# Nanobody variants against ApaG

The target is protein ApaG from Bdellovibrio bacteriovorus.

Target sequence: MQKTSIPDFQITAKVVYVPSESRPDEGYHFFAYKITITNTGSTPAQLMSRHWVITDALGKKEEVRGPGVVGLQPKIQPGQTFEYDSACPLTTSTGSMVGRYFFVGESGESFSVEVPEFYLIAPLALH

Starting nanobody (VHH), numbered sequentially along the chain: QWQLVESGGGLVQAGGSLRLSCTASGFKNRLIYIGWYRQTAGNEREWVAFIFLFGTAHYADSVKGRFTISRDNAKNTVYLQMNSLKPEDTAVYYCATDEKGFRAADEDADYWGQGTPVTVSS

The two are predicted to dock like this:
């Protein structure tokens, strides 16, 4: 049974709203997030690229594509974790992100791992 | 009217230590990462280390275990502690960043400091 980490990788995203970096009266809401990528399989794979789709509360979408992370394309060994921090500023106080990481396995096979949609919610928006 | 200002370079004997600083100012938004690069004459710039918003750090293999990157968000300053220096570490050291949102920086940083020279004598 597989849910989100497919196959042989588990990816998590932890999000926090940062009031000190936000300017709500100017429509600027700063969300910081940490991505953790763990190889739960038995063979290494190299992270090649990423794709994010960001949706704000008005339904406006933005796409971000790029090679690796910080120009790095880490080869992630079994049991190894790669993590990094990033941010997603929004013009609305809520929104969401969904993404995909693209890998090449030890035998040269390409595959991808979805990061299930996660939500960016400023505390006051919970009213 | 952004600035990235490196400092702390100089002449040091092999086996010695230096601490470089990079102070950022004039950027509207919090920089997601700040990285260090170095360049010797006639060669391409080489990545050395990156530090992310929450302090997660990554290092080039050639400096792992000898260099430590850290940040002081109150001062908008990133430090590179360079220990056990070797003549091969002789270079001009640059700090650099990228303002493209949601990204960990790509291969090409958009904003570069002026550089601080480091010479390691044998």

All structures and binding outcomes here are computed, and none is measured.

## The CDR loops and the target's strands

The first mutant carries F102P and R103T in the binder's CDR3. F102 rests against target I54, V64, A87, C88 and P89, while R103 only grazes target S86. If the pair is introduced, binding is predicted to weaken. The mutant cannot be placed reliably on the target, so no contacts explain the loss, and neither mutation can be blamed alone. The starting design remains the parent sequence, the best so far and the basis for the next mutant.

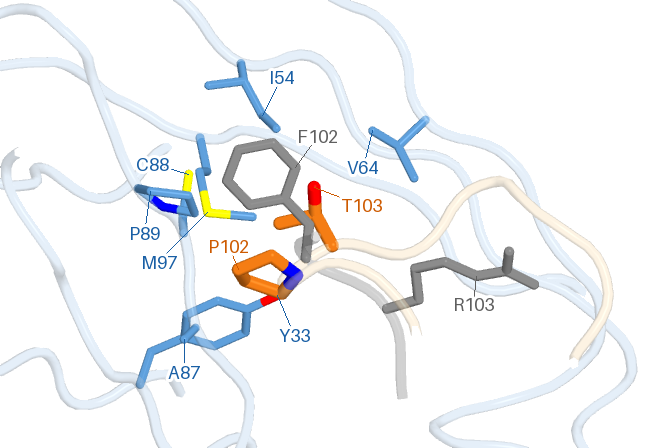
F102P and R103T near target I54, V64 and P89, with old side chains gray, new ones orange and target residues blue. Only one of the repeated predictions is pictured each time, with dashes for its possible hydrogen bonds; the discussion ignores those that don't recur across predictions.

In CDR2, F52W and F54Y enlarge two aromatic side chains. F52 lies against target V70, Y84 and D85, and F54 contacts target A32 and D85, with a backbone hydrogen bond to the latter. The model's output for this pair is impaired binding. W52 adds target V69 and binder N29 gains a hydrogen bond to target R23, while Y54 keeps the backbone bond but loses its packing against D85. The larger rings may fit less well despite the added contacts, and they are not retained.

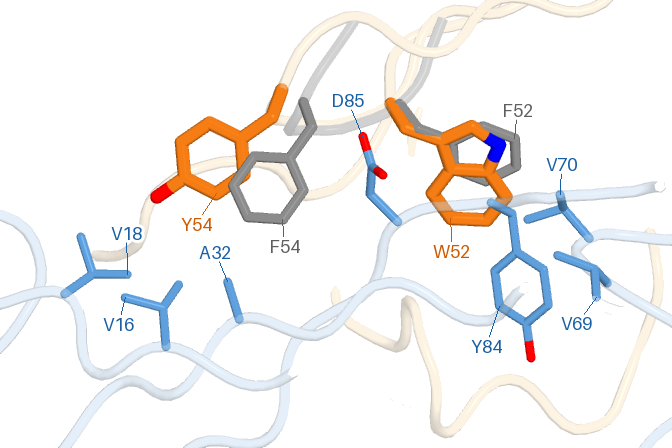
F52W and F54Y beside target A32, V69, V70, Y84 and D85.

N29W and R30Y put aromatic residues into CDR1, where N29 hydrogen-bonds to target Y28 and R30 forms a salt bridge with target E21. The variant shows far poorer predicted binding and is set aside. No dependable pose emerges. Tyrosine cannot supply the salt bridge, but the new bulk or the loss of N29 could equally be responsible.

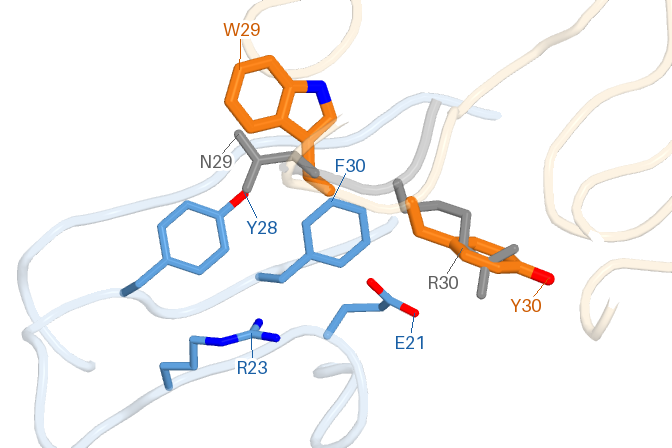
N29W and R30Y near target E21, R23, Y28 and F30.

F52L alone replaces the ring lying against target V70, Y84 and D85 with a smaller, branched side chain. If this mutation is made, binding is expected to weaken. L52 keeps V70 and Y84 but loses D85, and the pose shifts. Binder I32 moves from target S86 to F30 and binder Y33 leaves target V70, while binder N29 and L53 gain contacts. In this setting, the ring may help to position the binder. The parent sequence stands.

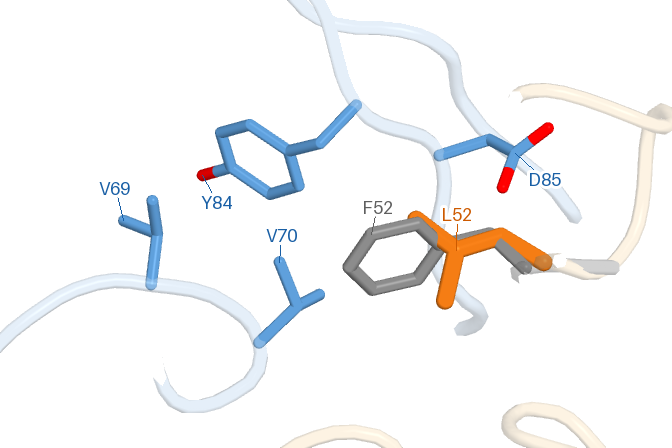
F52L with target V69, V70, Y84 and D85.

## Around the target's V70 to L72 loop

D106I replaces a CDR3 aspartate that makes only marginal contact with target G71. The model predicts improved binding. I106 packs against target L72, and its backbone hydrogen-bonds to that of target V70, although binder Y33 and F50 lose touch with V70. A nonpolar side chain probably suits this hydrophobic loop better than a carboxylate, which is costly to remove from water. D106I enters the parent sequence.

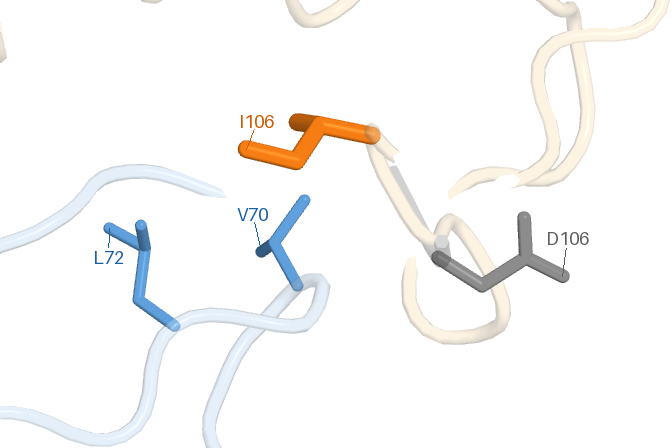
D106I beside target V70 and L72, with the old binder laid onto the new pose.

The next mutant combines F52L with A105S. F52 still contacts target V70, Y84 and D85, and A105 brushes target V70 and G71. This variant shows poorer computed binding and is dropped. L52 loses V70, and S105 remains peripheral. Among other rearrangements, binder F50 regains target V70 and binder K28 forms a salt bridge with target E26, while binder F54 leaves target V16. Reduced packing at position 52 may contribute, but the two mutations are not separated here.

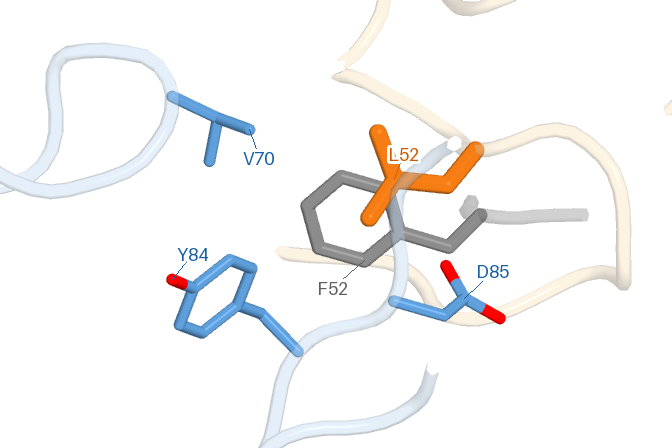
F52L against target V70, Y84 and D85.

H58F alters a CDR2 histidine that sits against target L72 and F82 and hydrogen-bonds to the backbone of target E83. If phenylalanine is introduced, binding is predicted to weaken. F58 keeps both packing partners and adds target Y84, but its ring cannot make the hydrogen bond. Binder F54 also loses its backbone bond to target D85. Histidine probably fits because it offers both a flat ring and a polar nitrogen, and it stays.

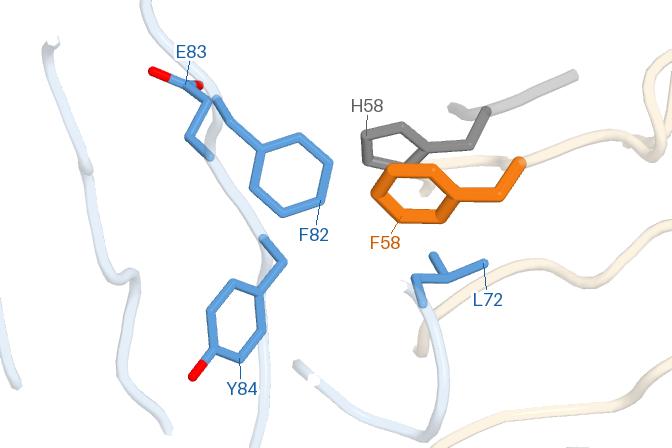
H58F among target L72, F82, E83 and Y84.

A104Y enlarges a CDR3 residue that, in the current parent sequence, lightly touches target R50, V70 and G71. The model returns impaired binding. Y104 hydrogen-bonds to target E62 and contacts target V64, and binder Y33 and F50 return to target V70. However, binder R30, I32 and F54 lose target F30, S86 and V16, respectively. Accommodating tyrosine may disturb the fit elsewhere, though these mixed changes give no clear explanation. A104 is kept.

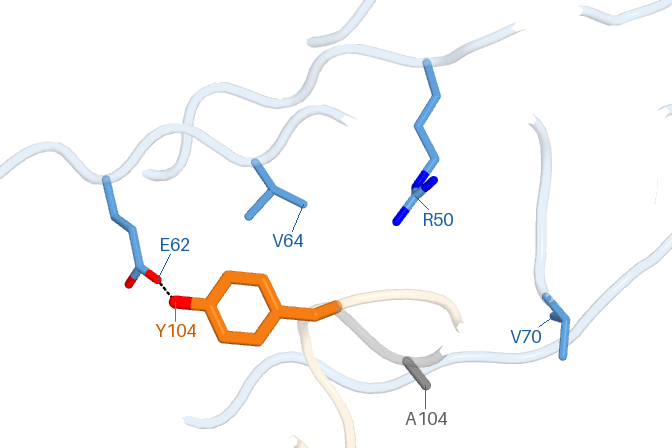
A104Y with target R50, E62, V64 and V70.

## The CDR2 face and neighbouring CDR3

F52L and F54L together exchange two rings for leucines. F52 contacts target V70, Y84 and D85, while F54 lies against target V16, A32, K34 and D85 and makes its backbone bond to D85. The double-leucine variant shows far better predicted binding. L52 keeps the old ring's partners, and L54 retains A32 and D85, including the bond. Between them, binder L53 gains packing against target A32 and its own backbone bond to D85. Binder F50 recovers target V70, although binder I32 and F102 give up some contacts.

The smaller side chains may let CDR2 settle more closely against the target's strand. Because F52L fares worse in the mutants that retain F54, its effect seems to depend on its neighbour, but F54L is not tested alone and the credit belongs to the pair. Both join the parent sequence.

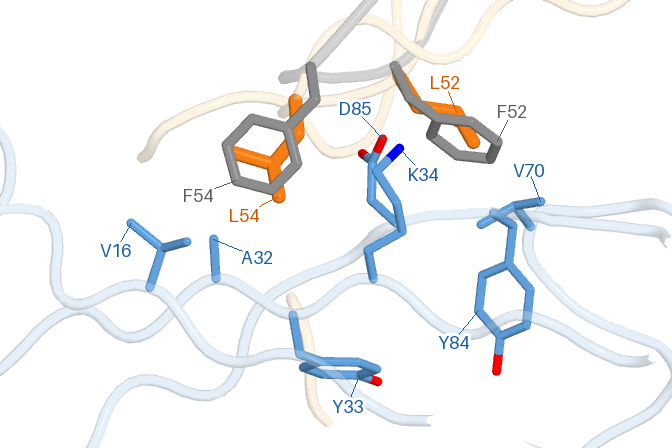
F52L and F54L beside target A32, V70, Y84 and D85.

R103K and A105H return to CDR3. R103 now contacts target I54, E62 and V64, with a salt bridge to E62 and a hydrogen bond to the backbone of target P89. The backbone of A105 bonds to target R50. If both mutations are introduced, binding is expected to stay about the same. K103 instead lies against target V70 and forms a backbone bond with target G71, while H105 only skims the surface. Binder G101 gains a backbone bond to target S86. The new interactions plausibly offset the lost ones, and the parent sequence is unchanged.

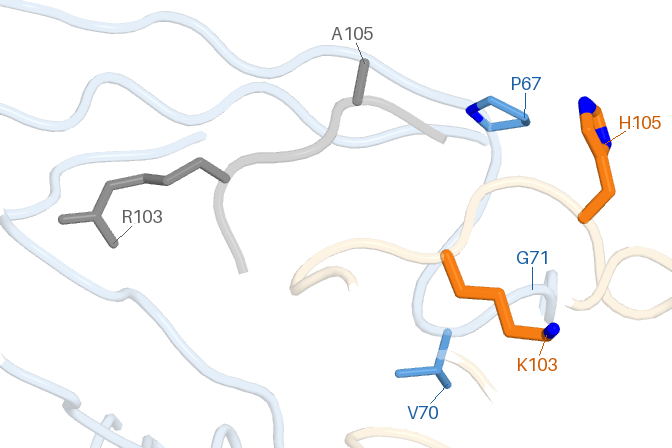
R103K and A105H near target P67, V70 and G71, with the old binder superposed on the new pose.

F50S removes a CDR2 ring that covers target V70 and L72. The model's output is greatly impaired binding. S50 makes no stable contact with the target, and extra packing by binder I32 and H58 does not compensate. Serine is probably too small and polar to shield this hydrophobic patch, so F50 stays.

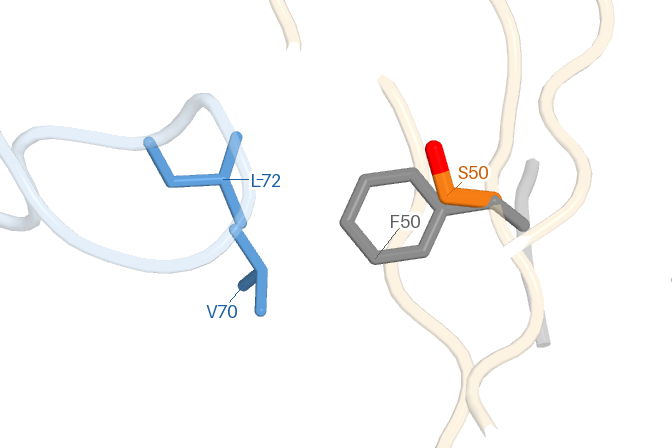
F50S opposite target V70 and L72.

A105S is next paired with E107L. A105 has its backbone bond to target R50. E107 forms a salt bridge with that arginine, packs against target V70 and hydrogen-bonds to the target backbone at V70 and G71. The variant shows better predicted binding. L107 rests against G71, and S105 only grazes the loop. Binder F102 gains a backbone bond to target R50, and binder G55 replaces L53 in bonding to target D85. With so many polar interactions lost, the contacts do not readily explain the gain, though a rearranged CDR3 may contribute. Both mutations pass into the parent sequence.

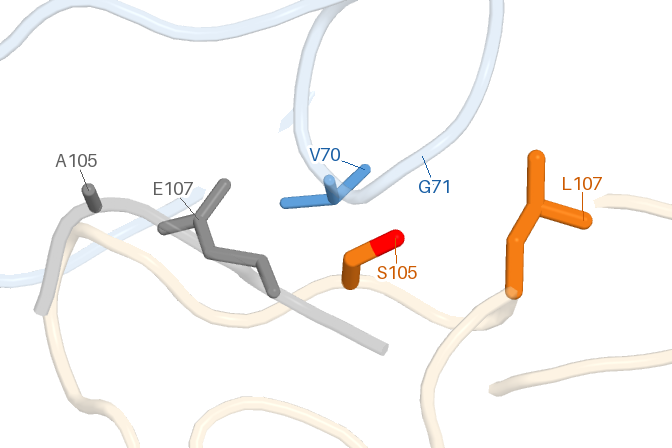
A105S and E107L beside target V70 and G71, with the old binder laid onto the new pose.

## CDR1 and its partner loops

R30P and F102P place prolines in CDR1 and CDR3. R30 contacts target E21 and F30, with a salt bridge to E21. F102 contacts target E62 and V64 and bonds through its backbone to target R50. If these prolines are introduced, binding is predicted to remain about the same. P30 packs against target E21, Y28 and F30, while P102 keeps the backbone bond and meets target I54, V64 and C88. Binder N29 gains contacts as binder I32 and L53 lose some. Neither the salt bridge nor the ring appears indispensable in this background, perhaps because new packing compensates. The parent sequence is retained.

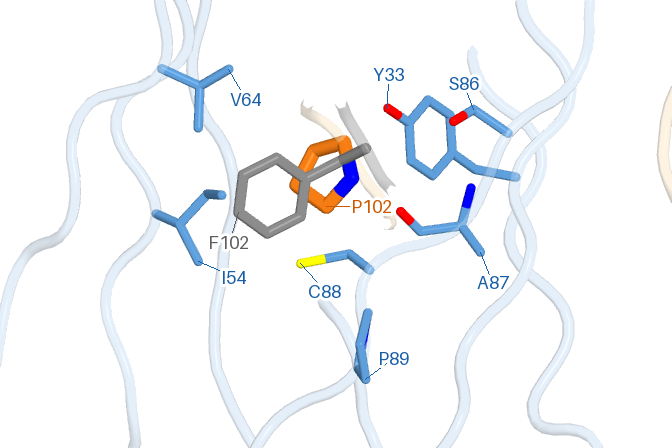
F102P near target I54, V64, C88 and P89.

I32L changes the branching of a CDR1 residue touching target S86 and A87, and L52F restores the ring where leucine meets target V70, Y84 and D85. The model predicts impaired binding. L32 loses A87, while F52 keeps the same partners. Binder F50, L53 and H58 lose target V70, A32 and L72, respectively. The ring may unsettle the CDR2 arrangement, although I32L could also contribute. Neither mutation is kept.

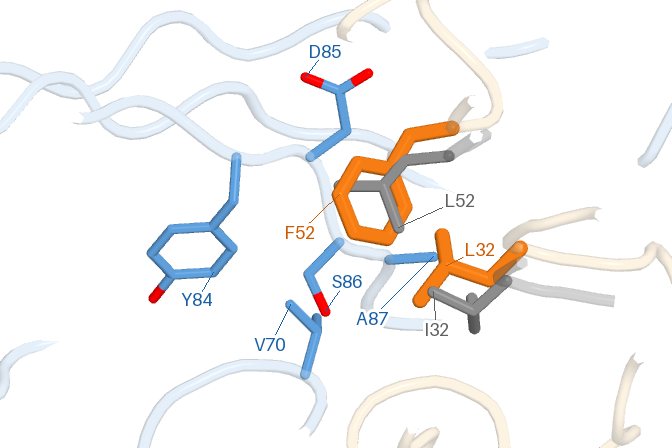
I32L and L52F with target V70, Y84, D85, S86 and A87.

## The interface as a whole

The best design carries F52L, F54L, A105S, D106I and E107L. It is predicted to bind far better than the start, and its interface is modelled with confidence.

Final sequence: QWQLVESGGGLVQAGGSLRLSCTASGFKNRLIYIGWYRQTAGNEREWVAFILLLGTAHYADSVKGRFTISRDNAKNTVYLQMNSLKPEDTAVYYCATDEKGFRASILDADYWGQGTPVTVSS

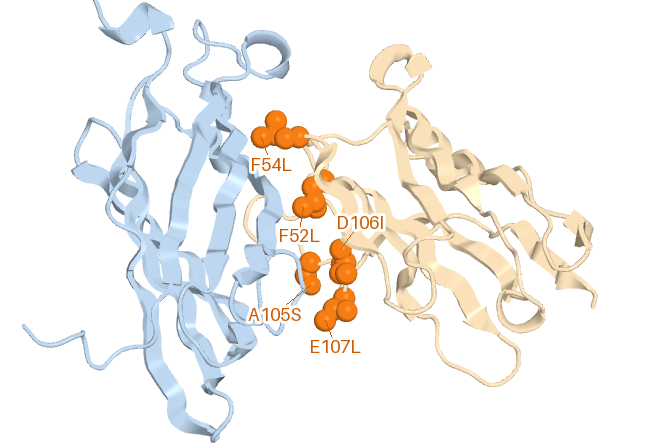
The final complex, with the target pale blue, the binder pale orange and side chains that differ from the start as orange spheres.

The predictions favor hydrophobic cover for the target's V70 to L72 loop, supplied by binder W47, F50, L52, I106 and L107. Single mutations give the clearest support, for a large nonpolar residue at 50 and for isoleucine over aspartate at 106. Leucine at 107 is favored together with serine at 105.

Along the target's F82 to A87 strand, they favor compact packing combined with hydrogen bonds. Paired leucines at binder positions 52 and 54 accompany backbone bonds from binder L54, G55 and T56 to target D85. Binder H58 both packs and bonds to the target backbone, and binder I32 covers target S86 and A87. Binder positions 30, 102, 103 and 105 appear more tolerant, depending on the accompanying mutations.

The predictions argue against a small polar residue at binder position 50, larger rings at 52 and 54 together, L52 alongside F54, a purely nonpolar ring at 58, tyrosine at 104 and paired aromatics at 29 and 30.